Designing a minibinder for a SUF system NifU family protein

The target is a SUF system NifU family Fe-S cluster assembly protein from Actinomycetes.

Target sequence: MQLESMYQEIILDHYKNPHGRGLREPFDAESFQVNPTCGDEVTLRVKVSADGVVEDVSYEGQGCSISQASTSVLTDLVVGHKVEEATSTMAAFTELMQGRGQVEPDEDVLDDGIAFAGVAKYPARVKCALLGWMAFKDALARTSKSNEVGA

Starting binder sequence: DREERELMDLFELFAMMEYGTEEPVEYRSRKDEDGNYYFGFAVPVGGKTYAVYYGVDSPSNAKEKEFDSLEEAEKFADELAAEKLYEKFSQ

The two are predicted to dock like this:
Amino acid sequence: MQLESMYQEIILDHYKNPHGRGLREPFDAESFQVNPTCGDEVTLRVKVSADGVVEDVSYEGQGCSISQASTSVLTDLVVGHKVEEATSTMAAFTELMQGRGQVEPDEDVLDDGIAFAGVAKYPARVKCALLGWMAFKDALARTSKSNEVGA
Amino acid sequence: DREERELMDLFELFAMMEYGTEEPVEYRSRKDEDGNYYFGFAVPVGGKTYAVYYGVDSPSNAKEKEFDSLEEAEKFADELAAEKLYEKFSQ
């Protein structure tokens, strides 16, 4: 399997088998975000433990396949990690997506998120890929001022 | 239906990424009676040459055929949608 084909299969799998979809309670914060260009929407909930671990992320929305797949990857990357680590992961994914395809992906940090490196070449799709991540950033900020890393 | 549109949008993006283009010229898709999804995208590849990126269900089994005109590429994509090229997928 070619490297690009492997990335495409990762995205397709997350689209077909989304991780974390389905709004859940209890939660500590909720964010609603809209992509103003195409009207894609996401509602995302986060629960953070007393010791600063992202315990759960759940979401629902109406979005293109890229926004759905990317939000599924987000949940895999951040659930079970400390807020500080999750914030660093957000920064890394954002840098990848804003690099216009020229940022080398870091698999150790982003795991399945590296599959989106090619998407970064398409500005309209960058917004799709970041929608759920923006919602997570906003939801996380609402839970605590001191838990945000890389702000 | 919505899932079909979302899947075809994703395959369109994959075709664009494969050929380094911002938009495919034409696409066709169909679902057979067993639920298999056939897709085909005509994309410009330089000069007057067009490629049809086509397959079933997954980019990992996609194939390519080049044509010297958009009209020929579109005809090939139409034949995929009409099941007229079934034997080509079987090879």

All structures and binding changes described here come from computation, not from experiment.

1. What happens when the starting binder receives L10K and T21Y together?

Prediction: Binding is greatly reduced. Binder Leu10 sits in the first helix, against target Leu12, Ser65 and Ile66, while loop residue Thr21 only grazes target Tyr122. The mutant cannot be placed reliably on the target. A charged lysine probably suits the largely nonpolar site poorly, though this pair does not separate the two effects.

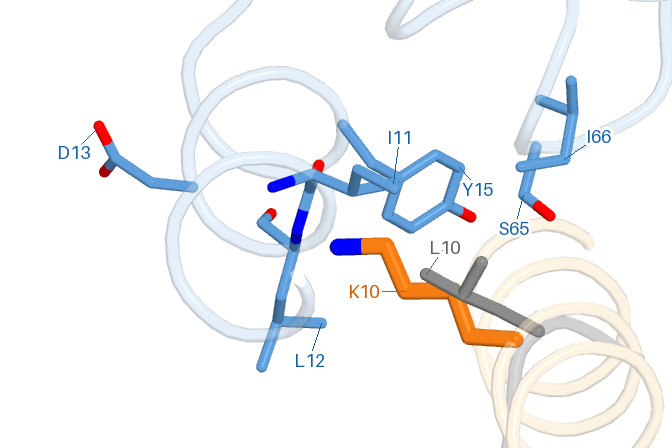
L10K laid onto the earlier design's pose near target Leu12, Ser65 and Ile66, with the old side chain gray, the new one orange and target residues blue. These views use one predicted model apiece and draw its polar contacts as dashes; the discussion ignores those that don't recur across predictions.

2. How does L7K, in the binder's first helix, affect binding?

Prediction: It is sharply reduced. Leu7 rests against the ring of target Tyr15, and with lysine there the model finds no dependable binding arrangement. The ring seems to favor leucine's hydrophobic surface over a flexible, charged chain.

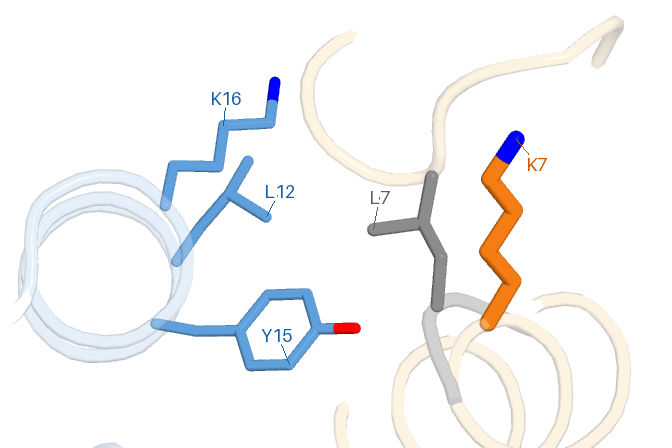
L7K with target Leu12, Tyr15 and Lys16.

3. What does the loop substitution S58Y do?

Prediction: The mutant shows reduced binding. Binder Ser58 hydrogen-bonds to target Glu9, whereas the tyrosine mutant's position is uncertain. Tyrosine also has a hydroxyl, but carries it much farther from the backbone, probably too far to make the same bond.

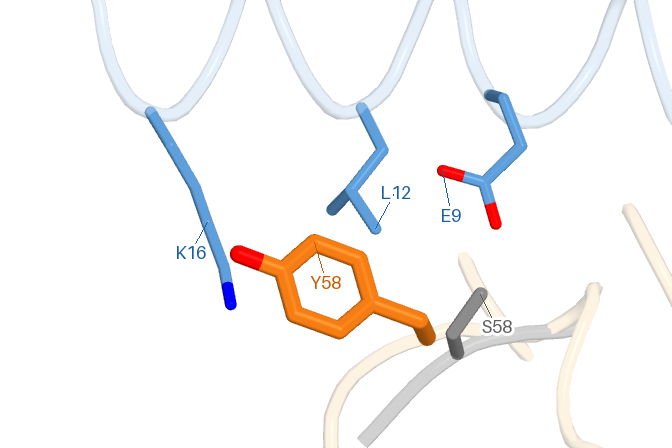
S58Y with target Glu9, Leu12 and Lys16.

4. How do E3A and M16W fare together in the first helix?

Prediction: Binding is reduced. Binder Glu3 only brushes target Tyr15, but Met16 lies against target Tyr122 and hydrogen-bonds to it through the backbone. No trustworthy complex emerges for the mutant. A rigid tryptophan may fit less well than pliable methionine, although losing Glu3 could also matter.

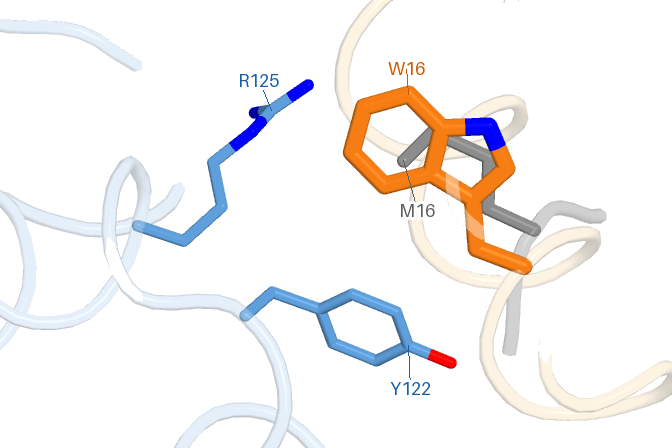
M16W with target Tyr122 and Arg125.

5. What is the effect of D9L in the same helix?

Prediction: A large reduction in binding follows. Binder Asp9 forms a salt bridge with target Arg125, which uncharged leucine cannot make. The mutant's placement is unreliable, so losing that charge pair is a plausible cause rather than a demonstrated one.

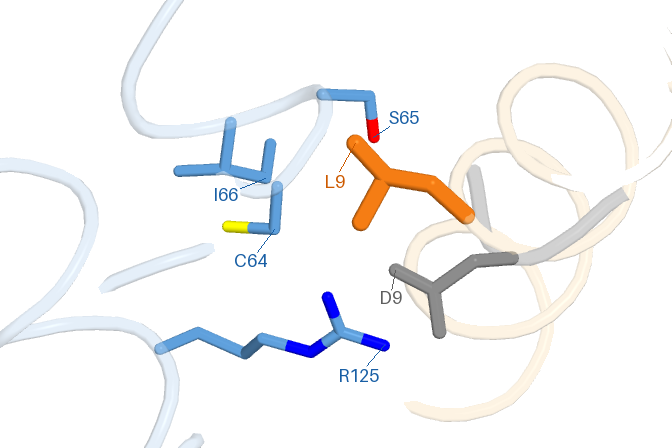
D9L laid onto the earlier design's pose, with target Ser65, Ile66 and Arg125.

6. What follows from combining the helix substitutions E6L and F14A?

Prediction: Binding is strongly reduced, and the model cannot settle on a complex. Binder Glu6 hydrogen-bonds to target Tyr15 and Gln68 and leans on Tyr15, while Phe14 covers target Gln8 and Ile11. Leucine removes the hydrogen-bonding group and alanine removes the ring, so either or both could be responsible.

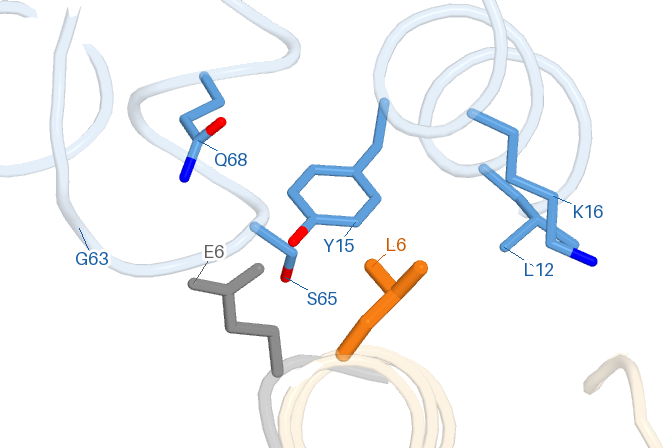
E6L with target Tyr15, Ser65 and Gln68.

7. How does the binder respond to Y37F in its second strand?

Prediction: Binding is improved, and this mutant becomes the baseline, the design to which later substitutions are added. Neither residue makes lasting contact with the target, so contacts do not explain the gain. Removing the hydroxyl may help the binder's own packing.

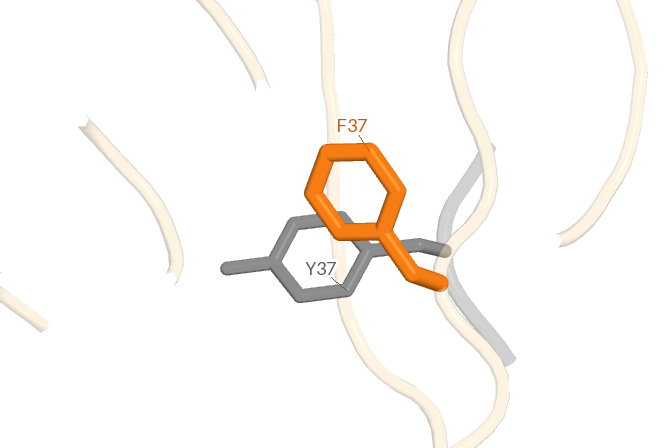
Y37F, with no target residue close enough to draw.

8. What does F11Y, in the first helix, do to the new baseline?

Prediction: It leaves binding reduced. Tyr11 touches target Leu12 just as Phe11 does, and binder Tyr53 even gains a hydrogen bond to target Gln8. These contacts do not account for the loss, though an added hydroxyl may be unwelcome beside a nonpolar leucine.

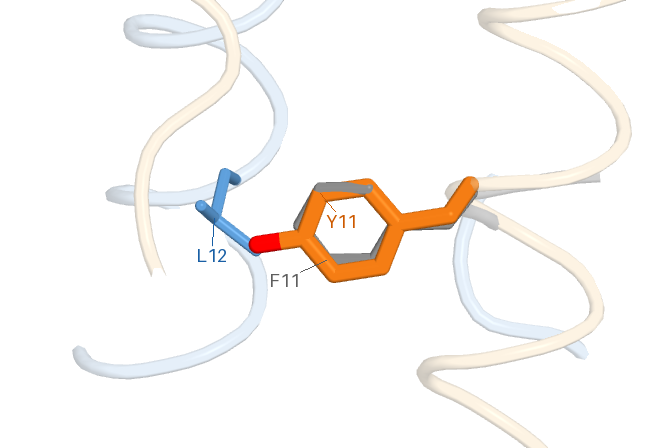
F11Y with target Leu12.

9. How does the helix substitution L10F fare?

Prediction: Binding is markedly reduced. Binder Leu10 nestles among target Leu12, Ser65 and Ile66, but the phenylalanine mutant has no well-defined position. Both side chains are hydrophobic, which suggests that size and shape matter here too.

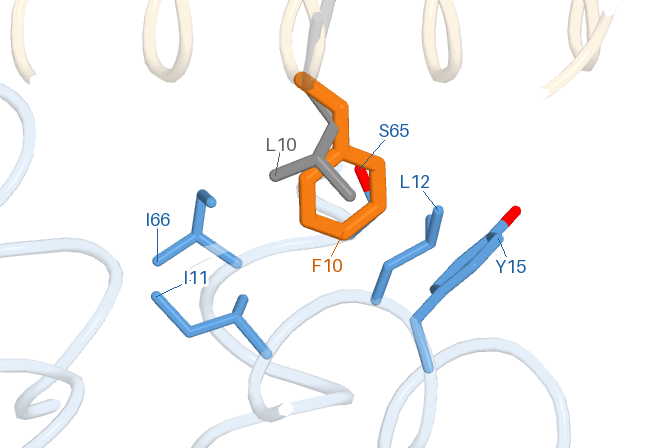
L10F with target Leu12, Ser65 and Ile66.

10. What happens with L7I and F11W together in that helix?

Prediction: The pair gives greatly reduced binding. In the baseline, Leu7 meets target Tyr15 and Phe11 meets target Leu12; the mutant cannot be positioned with confidence. Isoleucine branches closer to the backbone and tryptophan is bulkier, so either might disturb the fit while remaining hydrophobic.

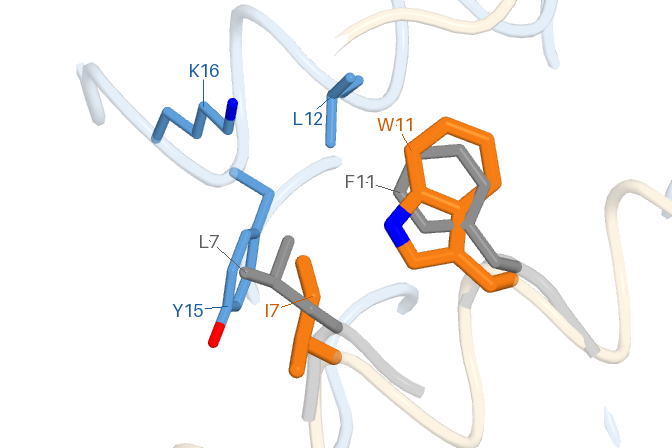
L7I and F11W with target Leu12, Tyr15 and Lys16.

11. What is the result of S58N in the loop with E64D in the fourth strand?

Prediction: Binding is reduced. Asn58 gives up serine's hydrogen bond to target Glu9 and merely skims target Leu12. Binder Ser60 also loses its backbone hydrogen bond and packing with Glu9, although binder Glu6 gains a backbone hydrogen bond with target Ser65. Position 64 stays out of steady contact. The loosened loop is the likelier cause, consistent with S58Y, but E64D is not tested separately.

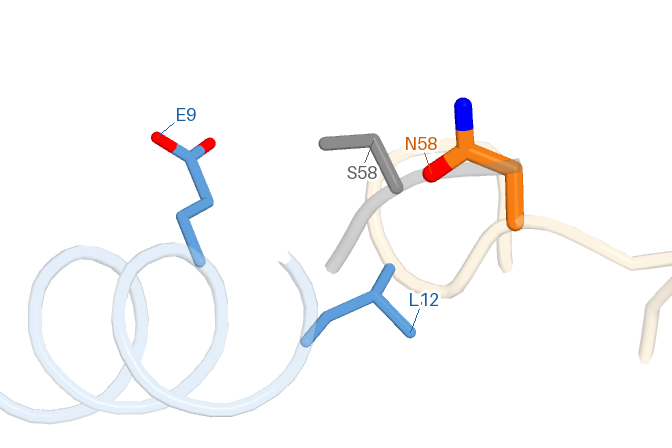
S58N with target Glu9 and Leu12.

12. What does E18N, late in the first helix, bring?

Prediction: Improved binding, and E18N joins Y37F in the baseline. Binder Glu18 has only marginal contact with target Met1, Glu4 and Gln8, whereas Asn18 hydrogen-bonds to Gln8. The shorter, neutral amide probably pairs better with the glutamine and may also relieve repulsion from Glu4.

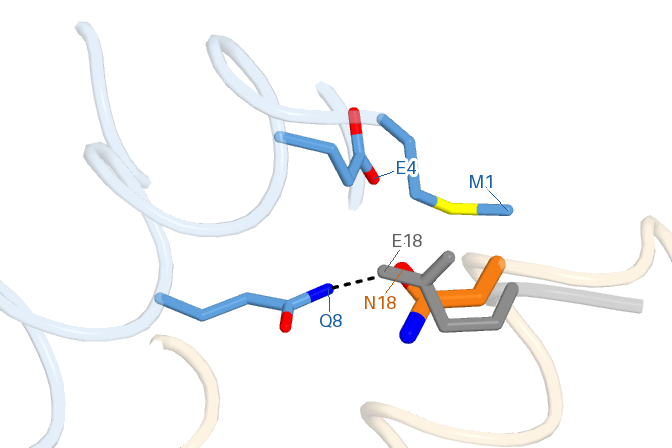
E18N with target Met1, Glu4 and Gln8.

13. How does F11M change binding?

Prediction: It is reduced. Binder Met11 keeps the contact with target Leu12, and binder Asp57 gains a backbone hydrogen bond with target Lys16, so the contacts again offer no clear explanation. Taken with F11Y, the result suggests a preference for a plain aromatic ring.

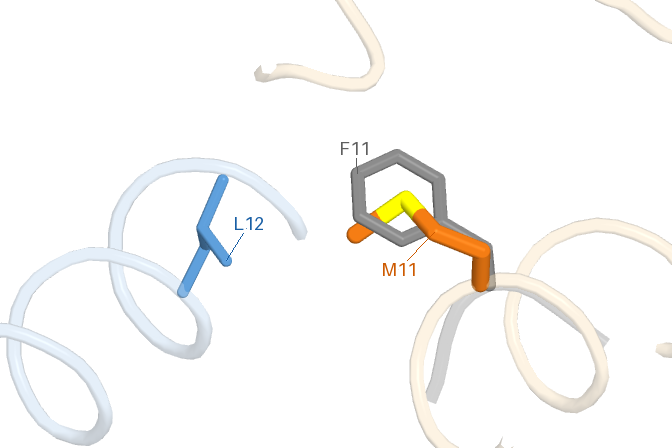
F11M with target Leu12.

14. What does L10K do alone on the current baseline?

Prediction: Binding is severely reduced. Leu10's fit against target Leu12, Ser65 and Ile66 gives way to an uncertain complex. Lysine is therefore enough to cause a large loss without T21Y, probably because burying its charge is costly.

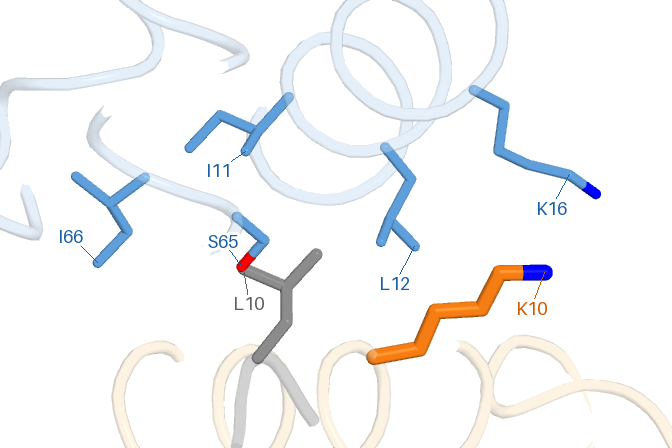
L10K with target Leu12, Ser65 and Ile66.

15. What comes of pairing M8L in the first helix with G40A in the second strand?

Prediction: Binding is improved, and both substitutions enter the baseline. Neither position touches the target steadily, before or after. Leucine and alanine are less flexible than the residues they replace and might steady the binder's fold, but neither can be credited individually.

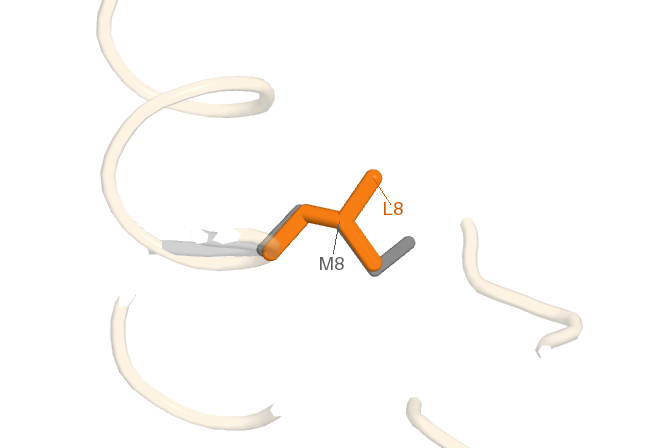
M8L, with no target residue near enough to draw.

16. What effect does R30E have in the first strand?

Prediction: Binding is essentially unchanged, and the baseline keeps Arg30. Neither arginine nor glutamate engages the target consistently, which may be why reversing the charge matters so little.

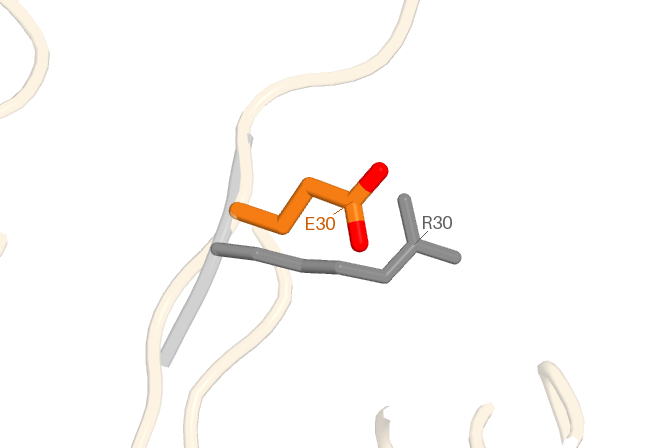
R30E, with no target residue close enough to show.

17. How does L10F behave on this updated baseline?

Prediction: Once more, binding is greatly reduced. Here binder Leu10 contacts target Leu12 and Ser65, while Phe10 also reaches Ile11, Tyr15 and Ile66, and binder Asp9 gains a hydrogen bond to Ser65. However, binder Leu7 loses its packing on Tyr15, Phe11 on Leu12, and Phe14 on Ile11. The larger ring appears to gain its contacts by displacing its neighbors.

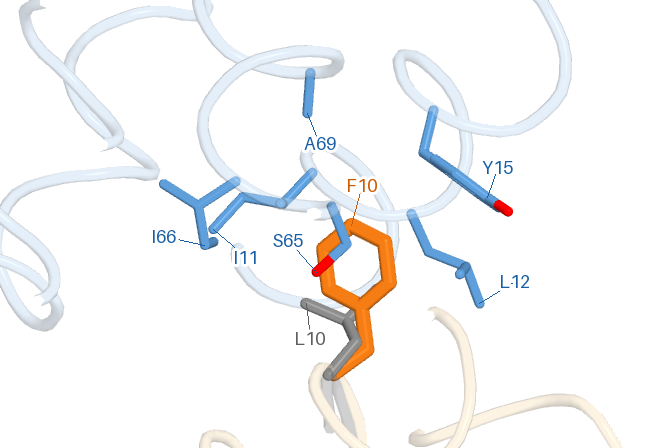
L10F with target Ile11, Leu12, Tyr15, Ser65 and Ile66.

The best design overall is mutant 15, carrying M8L, E18N, Y37F and G40A. Its predicted binding is greatly improved over the start, and its interface is modelled with confidence.

Final binder sequence: DREERELLDLFELFAMMNYGTEEPVEYRSRKDEDGNFYFAFAVPVGGKTYAVYYGVDSPSNAKEKEFDSLEEAEKFADELAAEKLYEKFSQ

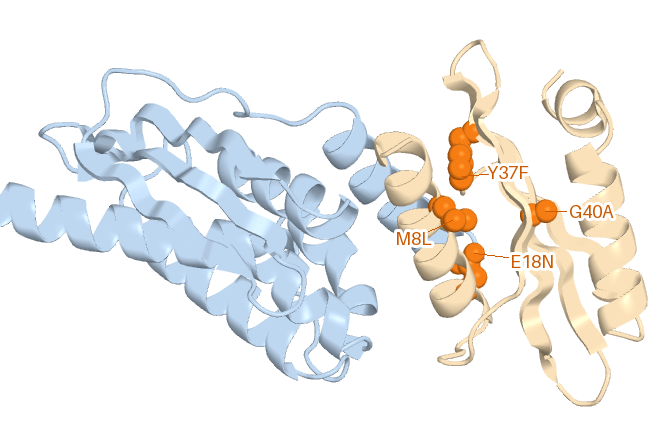
The final complex, with the target pale blue, the binder pale orange and the side chains that differ from the start as orange spheres.

What does this target want from a binder? The predictions favor a closely fitted first helix, with Leu7 against target Tyr15, Leu10 against Leu12 and Ser65, and Phe11 against Leu12. The helix also presents Phe14 to target Gln8 and Ile11, Leu13 to Ile66, Tyr122 and Arg125, and Met16 and Met17 to Tyr122. None of these last four is substituted alone, so their individual requirements are less certain.

Among polar residues, the modelled interface uses binder Glu6 to bond with target Tyr15 and Gln68, and a neutral Asn18 to bond with Gln8. The binder's Ser58, Pro59 and Ser60 loop holds target Glu9, with a small serine preferred at 58. Aspartate is favored over leucine at binder position 9, although its starting salt bridge is not among the final contacts.

The predictions disfavor lysine at binder positions 7 and 10, phenylalanine at 10, tyrosine or methionine at 11, and tyrosine at 58. They favor keeping the central hydrophobic fit intact, along with small changes away from the interface: Phe37, and Leu8 together with Ala40.